Interviewer: The target is 6-carboxy-5,6,7,8-tetrahydropterin synthase from Hyphomonadaceae: MTSQTTRPEPASGSTAPSLSGRTFEVSRAGHFEAAHHLAPKDPNHPYGQLHGHSFRVEIAVSGVVKEGEDWVADFAILGDVLANVTGILDHSYLNEIPGLELPTLERICVWIADRVLPDLPRLTRVSVSRPSLSETCTLRLGES

The starting binder is a nanobody, numbered sequentially along its chain: EVQLVESGGGLVQAGGSLRLSCVASGITVSTSHLAWYRQPPGNERDWVATIVLELTAYADSVKGRFTVSRDNAKNTLYLQMNSLEPEDTATYYCWDQAHDIWGQGTLVTVSS

A model of the two together, with the target as the first chain:
Amino acid sequence: MTSQTTRPEPASGSTAPSLSGRTFEVSRAGHFEAAHHLAPKDPNHPYGQLHGHSFRVEIAVSGVVKEGEDWVADFAILGDVLANVTGILDHSYLNEIPGLELPTLERICVWIADRVLPDLPRLTRVSVSRPSLSETCTLRLGES
Amino acid sequence: EVQLVESGGGLVQAGGSLRLSCVASGITVSTSHLAWYRQPPGNERDWVATIVLELTAYADSVKGRFTVSRDNAKNTLYLQMNSLEPEDTATYYCWDQAHDIWGQGTLVTVSS
Repeated sequence: MTSQTTRPEPASGSTAPSLSGRTFEVSRAGHFEAAHHLAPKDPNHPYGQLHGHSFRVEIAVSGVVKEGEDWVADFAILGDVLANVTGILDHSYLNEIPGLELPTLERICVWIADRVLPDLPRLTRVSVSRPSLSETCTLRLGES
Repeated sequence: EVQLVESGGGLVQAGGSLRLSCVASGITVSTSHLAWYRQPPGNERDWVATIVLELTAYADSVKGRFTVSRDNAKNTLYLQMNSLEPEDTATYYCWDQAHDIWGQGTLVTVSS
């Protein structure tokens, strides 16, 4: 009996590892230019003056790849949501935006998350950076 | 094992109110990323509301009428639904982001 020489069918549909059941994080990044001030109003403090920065914003969703699919989220949707929020912040004076009167990176992260959640209810991470200063703040959502 | 159990659904007249409950085990509601979804008859599940940390978010169709909240002592997620309309008729599910786990659902029927 030589019928045992049949070629194996791919497990889960291919020789590539199955993605089903694995957790991935997918993200997109954008940027905006804005002015702000953060220091207490001390007339002699150099940080009490208006400052302009380039900011990098990254938003991410995490999830399990559903059976029969090969992706966690549509990158185009992440891009559209990101463009909307960065469009509000770009070329602005952050301190005059409601909720950003003291625009620390932490508060910018929360402000972004608040605006993004209705469009991305599965949002799990927001990062805001000042690349010229090598500064990054990351807000993580739903992790314990 | 993570479990989510919804309750509080039923028949209500338009303009009425209901409060849904989602009792959780295997997770800590106070620190979890949780949401309510609903599935109208014959349709896909639609997002309704999210609570995570100090943040809440709502679908446009329910904003101002629905409120998501939690009771940490009871490890329970709530959805307060006011000014209900016939289009709110659906099976309502709670969802835990970290484990991608759903409850069994609770049916809400809003009559005109």

Where do they meet?

Designer: The target offers a helix carrying Leu117 and Pro118, the following stretch from Pro121 to Thr124, a strand around Ser62, and a tail from Leu141 to Ser144. The nanobody uses all three CDR loops, plus framework Trp47 against the two prolines. All structures and binding outcomes here are computed, not measured.

Interviewer: What does Ala98Tyr do in CDR3, where the alanine has no steady contact?

Designer: It is predicted to weaken binding, so the starting sequence remains the working design. The tyrosine rests on the target's Glu143 and Ser144 and hydrogen-bonds to the Ser144 backbone. These added contacts don't explain the loss.

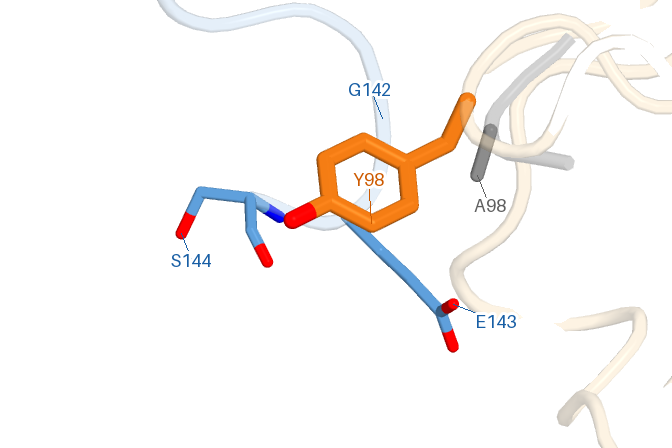
Ala98Tyr near target Glu143 and Ser144, with the old side chain gray, the new one orange and target residues blue. Dashes in these pictures mark polar contacts in a single prediction; a bond that most other predictions lack is treated as absent in the text.

Interviewer: And Leu53Asp? That CDR2 leucine lies against the target's Leu141.

Designer: Predicted affinity is lower, and leucine stays. The aspartate hydrogen-bonds to the target's Gly142 backbone, and binder Thr31 gains a backbone hydrogen bond with Glu143. In this setting, those bonds may not repay the lost hydrophobic packing.

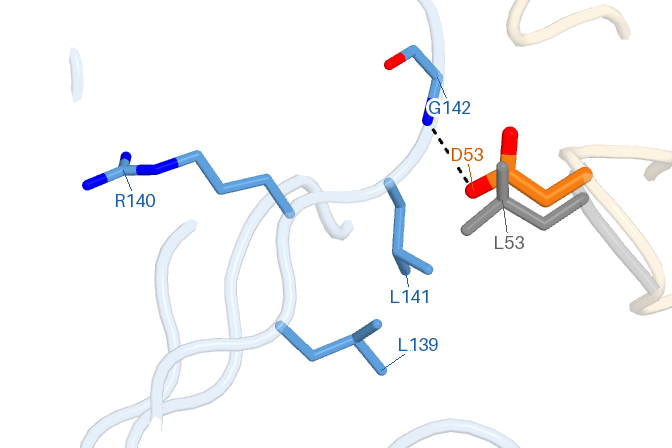
Leu53Asp beside target Leu141 and Gly142.

Interviewer: What about Ser32His/Val52Leu? Ser32 in CDR1 has no lasting contact, while Val52 in CDR2 touches the target's Leu141.

Designer: The pair brings a large predicted loss and is dropped. No reliable bound structure emerges, and this variant alone can't separate the two substitutions.

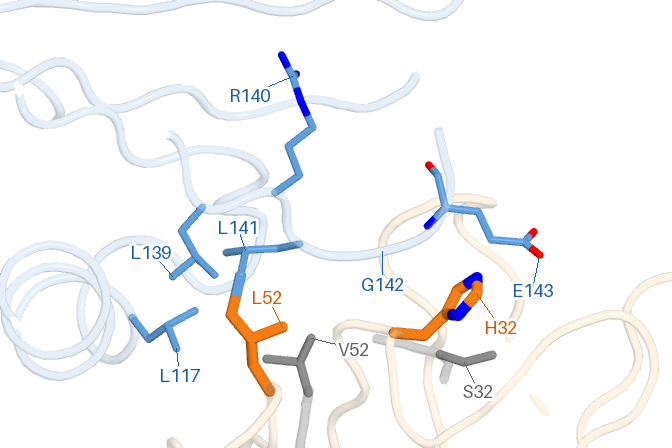
Ser32His/Val52Leu with target Leu117 and Leu139 through Glu143.

Interviewer: How does His33Leu/Ala57Leu fare? His33 in CDR1 hydrogen-bonds to the target backbone at Pro121 and Leu123 and touches Arg122. Ala57 in CDR2 sits against Leu117 and Pro118.

Designer: It is predicted to bind far worse, with its placement uncertain, so neither is kept. Leucine can't make histidine's side-chain hydrogen bonds and may crowd position 57, but either could be responsible.

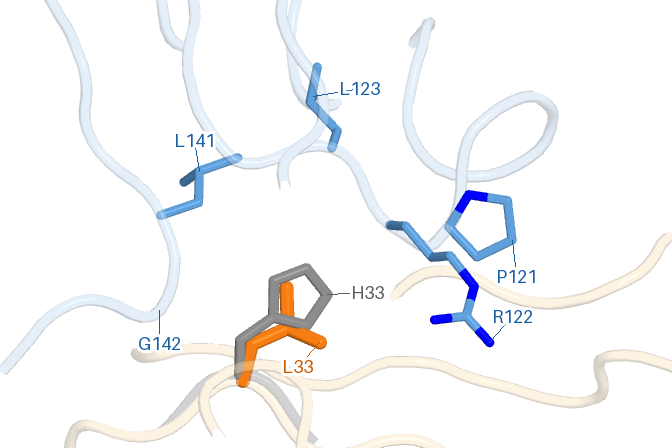
His33Leu near target Pro121, Arg122 and Leu123, with the variant laid onto the earlier pose.

Interviewer: Asp100 in CDR3 forms a salt bridge with the target's Arg122. What happens with Asp100Met?

Designer: That is a predicted gain, and it becomes the working design. Methionine lies across the target's Ser62, Gly63 and Val64. The binder's Thr50 also picks up Leu117, its Leu55 reaches Asp114, and its Gln97 meets Arg122. Water competes for surface charges, so this broader packing is probably worth more than the salt bridge.

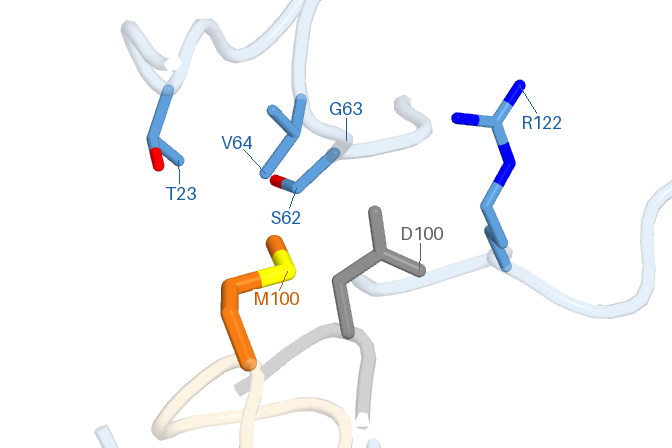
Asp100Met with target Ser62, Gly63, Val64 and Arg122.

Interviewer: Leu55 in CDR2 now rests on Ala113 and Asp114 of the target's helix. What of Leu55Phe?

Designer: It is predicted to be neutral, so leucine stays. The ring keeps both contacts and adds Val110, Leu139 and Leu141. There seems to be room for it, though touching more residues brings no evident benefit.

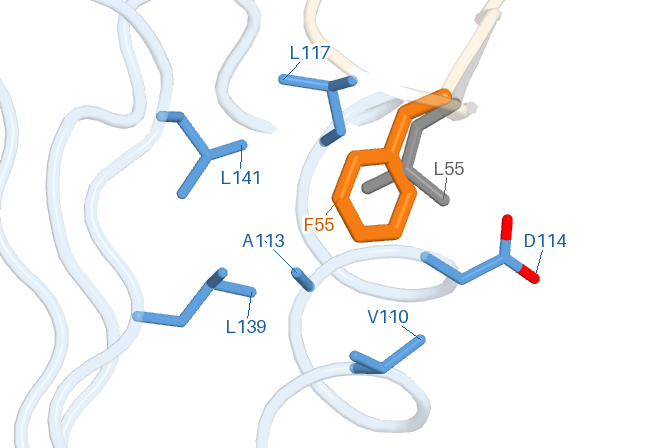
Leu55Phe among target Val110, Ala113, Asp114, Leu139 and Leu141.

Interviewer: And Leu55Ile, against the same two helix residues?

Designer: Predicted affinity falls, and it is set aside. Isoleucine touches Ala113, Asp114 and Leu117, but binder Thr50 loses its contact with Leu117. Branching close to the backbone, which leucine and phenylalanine lack, may disturb the neighbouring fit.

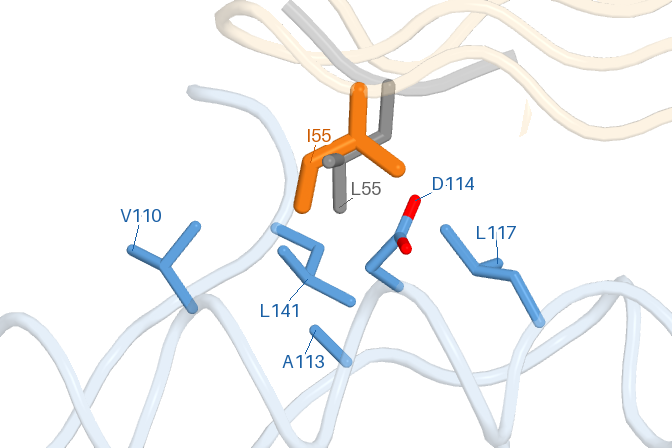
Leu55Ile beside target Ala113, Asp114 and Leu117.

Interviewer: With Met100 present, Ala98 just grazes the target's Glu143 and Ser144. What does Ala98Tyr do here?

Designer: Predicted affinity is essentially unchanged, as is the working design. The tyrosine settles against Glu143 alone, perhaps too little contact to matter.

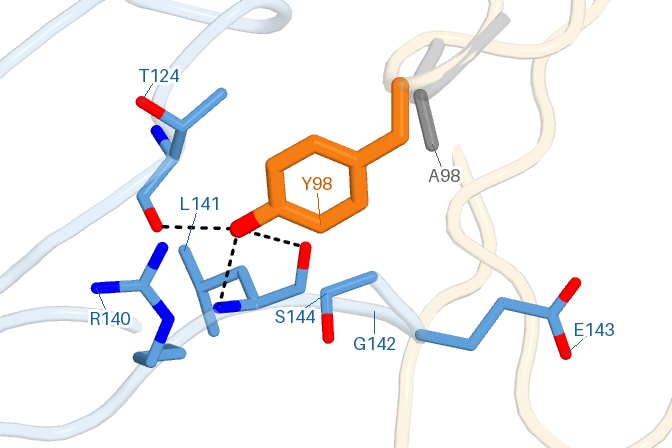
Ala98Tyr beside the target's tail, including Glu143 and Ser144.

Interviewer: How about Leu53Trp/Leu55Pro? Leu53 now touches the target's Leu139 and Leu141, and Leu55 its Ala113 and Asp114.

Designer: Together they are predicted to be strongly deleterious and are discarded. The complex can't be modelled with confidence. Tryptophan's bulk or proline's constraint on the backbone could distort CDR2, but neither is isolated.

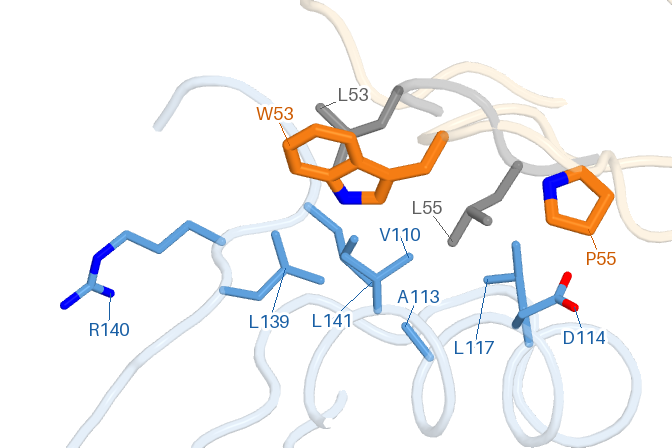
Leu53Trp/Leu55Pro near target Ala113, Asp114, Leu139 and Leu141, laid onto the earlier pose.

Interviewer: What does Leu53Ile make of that spot by Leu139 and Leu141?

Designer: It is predicted to bind about as well, and leucine is retained. Isoleucine keeps only the Leu139 contact, which suggests that the exact packing here is negotiable.

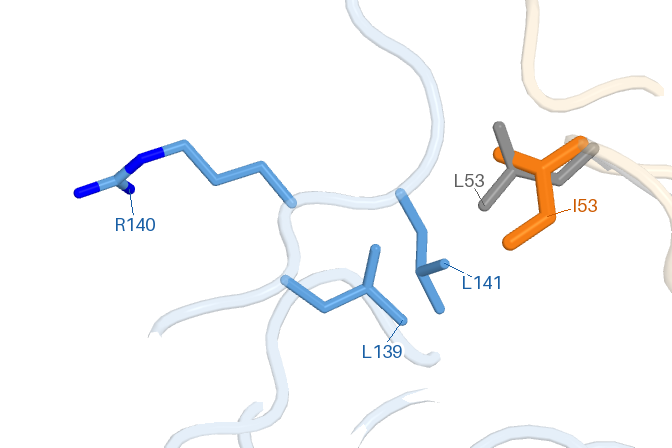
Leu53Ile beside target Leu139, Arg140 and Leu141.

Interviewer: And Leu53Thr/Ala57Gly, changing that leucine along with the alanine on the target's Leu117 and Pro118?

Designer: The predicted loss is large, so both are left behind. There is no dependable docked arrangement to inspect. Both remove nonpolar surface, and glycine may loosen the backbone, but their shares are unknown.

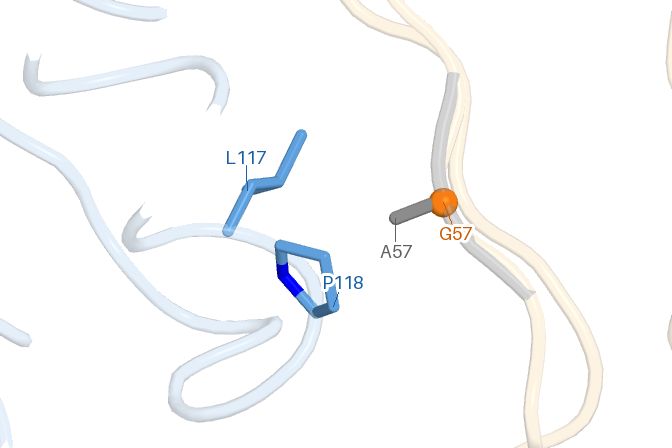
Ala57Gly near target Leu117 and Pro118, with the variant laid onto the earlier pose.

Interviewer: What does Val52Leu do alone, where valine meets the target's Leu141?

Designer: It is predicted to weaken binding sharply, and valine stays. The binder again lacks a well-defined position. One extra carbon and a shifted branch suffice without Ser32His, suggesting a tight fit or a role for valine in shaping the loop.

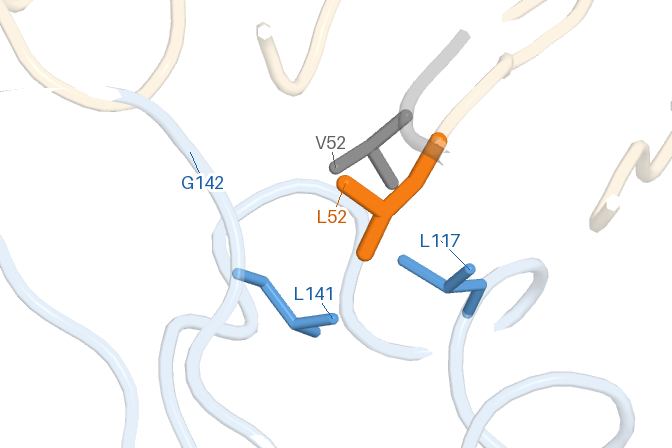
Val52Leu with target Leu117, Leu141 and Gly142.

Interviewer: Thr31 in CDR1 only brushes the target's Gly142 and Glu143. What about Thr31Arg?

Designer: Predicted affinity is higher, so Arg31 joins Met100 in the working design. Arginine lies along Glu143 and forms a salt bridge with it, while their backbones hydrogen-bond. A long, positive side chain plausibly helps hold this acidic residue in the tail.

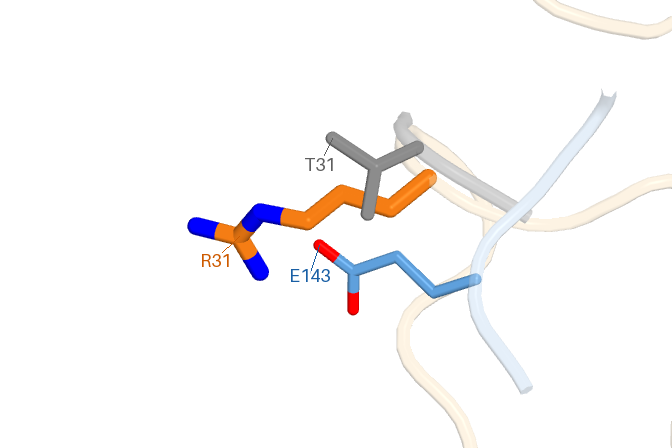
Thr31Arg beside target Glu143.

Interviewer: What happens with Ala57Met, at the contact with the target's Leu117 and Pro118?

Designer: It is predicted to bind much worse and isn't adopted. No trustworthy complex is found. As a lone substitution, it implicates position 57 directly: the space against the helix probably fits a methyl group and little more.

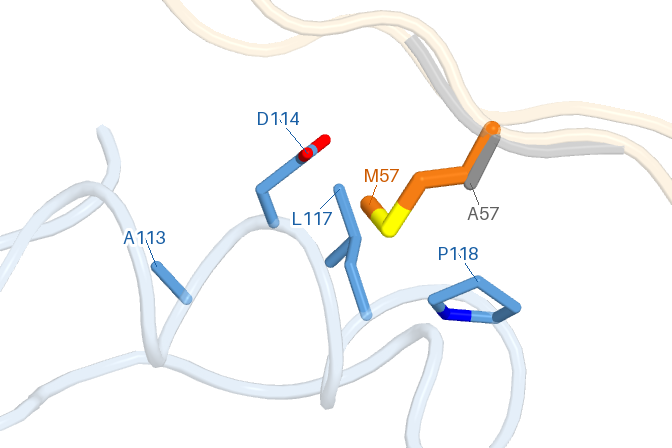
Ala57Met near target Leu117 and Pro118, laid onto the earlier pose.

Interviewer: And Leu53Val/Ala57Ile, at the residues facing the target's Leu139 and Leu141, and its Leu117 and Pro118, respectively?

Designer: Another large predicted loss leaves the working design as it is. The binding geometry is unresolved. Given Ala57Met, crowding at 57 is a reasonable suspect, though the valine can't be cleared.

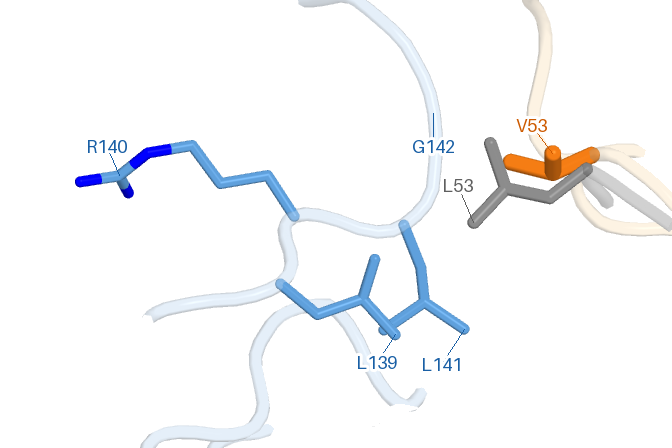
Leu53Val near target Leu139 and Leu141, with the variant laid onto the earlier pose.

Interviewer: What about Leu53Asp/Ala98Tyr? Leu53 still touches the target's Leu139 and Leu141, and Ala98 now rests on Ser144.

Designer: The pair is predicted to strengthen binding, and both enter the working design. Asp53 touches Leu141 and hydrogen-bonds to the Gly142 backbone. Tyr98 nestles among the target's Ser62, Thr124 and Gly142 through Ser144, hydrogen-bonds to the Leu141 backbone, and pairs its own backbone with Val64's.

Elsewhere in the binder, His33 gains Thr124 but loses its bond to Pro121, Leu55 regains Leu117, and Gln97 hydrogen-bonds to Arg122. Met100 gives up Ser62 and Val64. Neither substitution helped alone in earlier backgrounds, so they may cooperate in holding the tail, or depend on Arg31. Neither can take the credit separately.

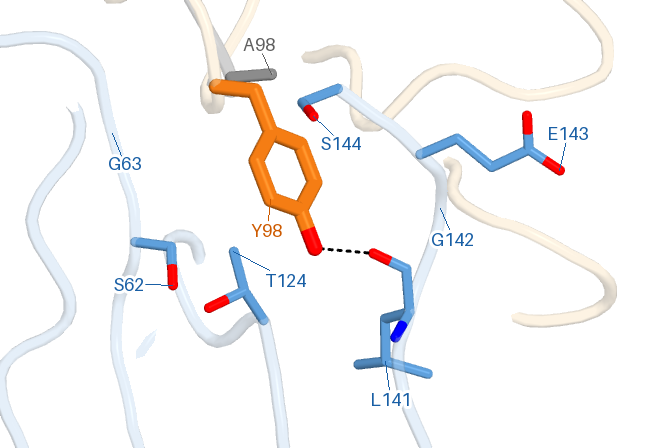
Ala98Tyr among target Ser62, Thr124 and Leu141 through Ser144, with the old binder laid onto the new pose.

Interviewer: Thr56 in CDR2 makes no consistent target contact. What does Thr56Arg change?

Designer: The predicted effect is neutral, so threonine stays. Binder Leu55 picks up Leu141, but the arginine finds no steady partner, which probably explains why its charge adds nothing.

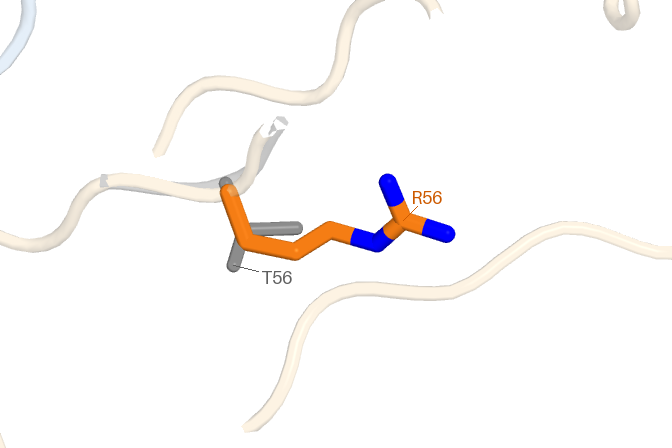
Thr56Arg, with no target residue close enough to be drawn.

Interviewer: Which design comes out best overall?

Designer: The one carrying Thr31Arg/Leu53Asp/Ala98Tyr/Asp100Met, which has a confidently modelled interface and is predicted to bind far better than the start: EVQLVESGGGLVQAGGSLRLSCVASGITVSRSHLAWYRQPPGNERDWVATIVDELTAYADSVKGRFTVSRDNAKNTLYLQMNSLEPEDTATYYCWDQYHMIWGQGTLVTVSS

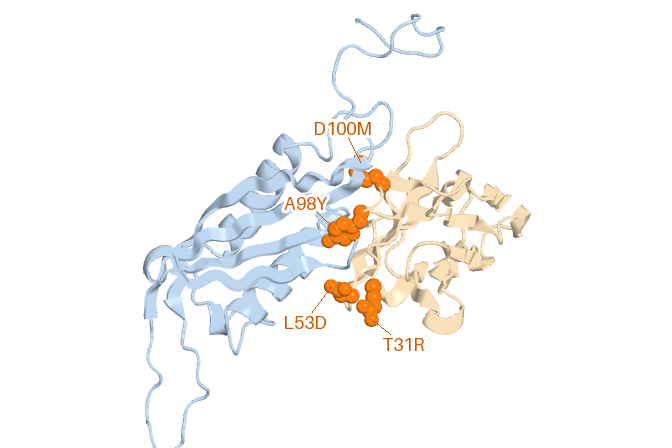
The final complex, with the target pale blue, the binder pale orange and the side chains that differ from the start as orange spheres.

Interviewer: So what does this target want from a binder?

Designer: The predictions favor close nonpolar packing on its helix and polar contacts along its tail. At the helix, that means a small Ala57, leucine or phenylalanine at 55, and Trp47 and Thr50 alongside. At the tail, they favor Val52 against Leu141, a positive Arg31 for Glu143, and Asp53 with Tyr98 as a pair that hydrogen-bonds to the target's backbone. Between these regions, binder His33 and Gln97 engage Arg122 and its neighbours, while position 100 does better with methionine, ending up on Gly63 and Val72, than with aspartate.

They argue against enlarging Ala57, leucine at 52 and isoleucine at 55. Extra contacts alone don't ensure a predicted gain, and a substitution that disappoints in one background may still belong in a favorable combination.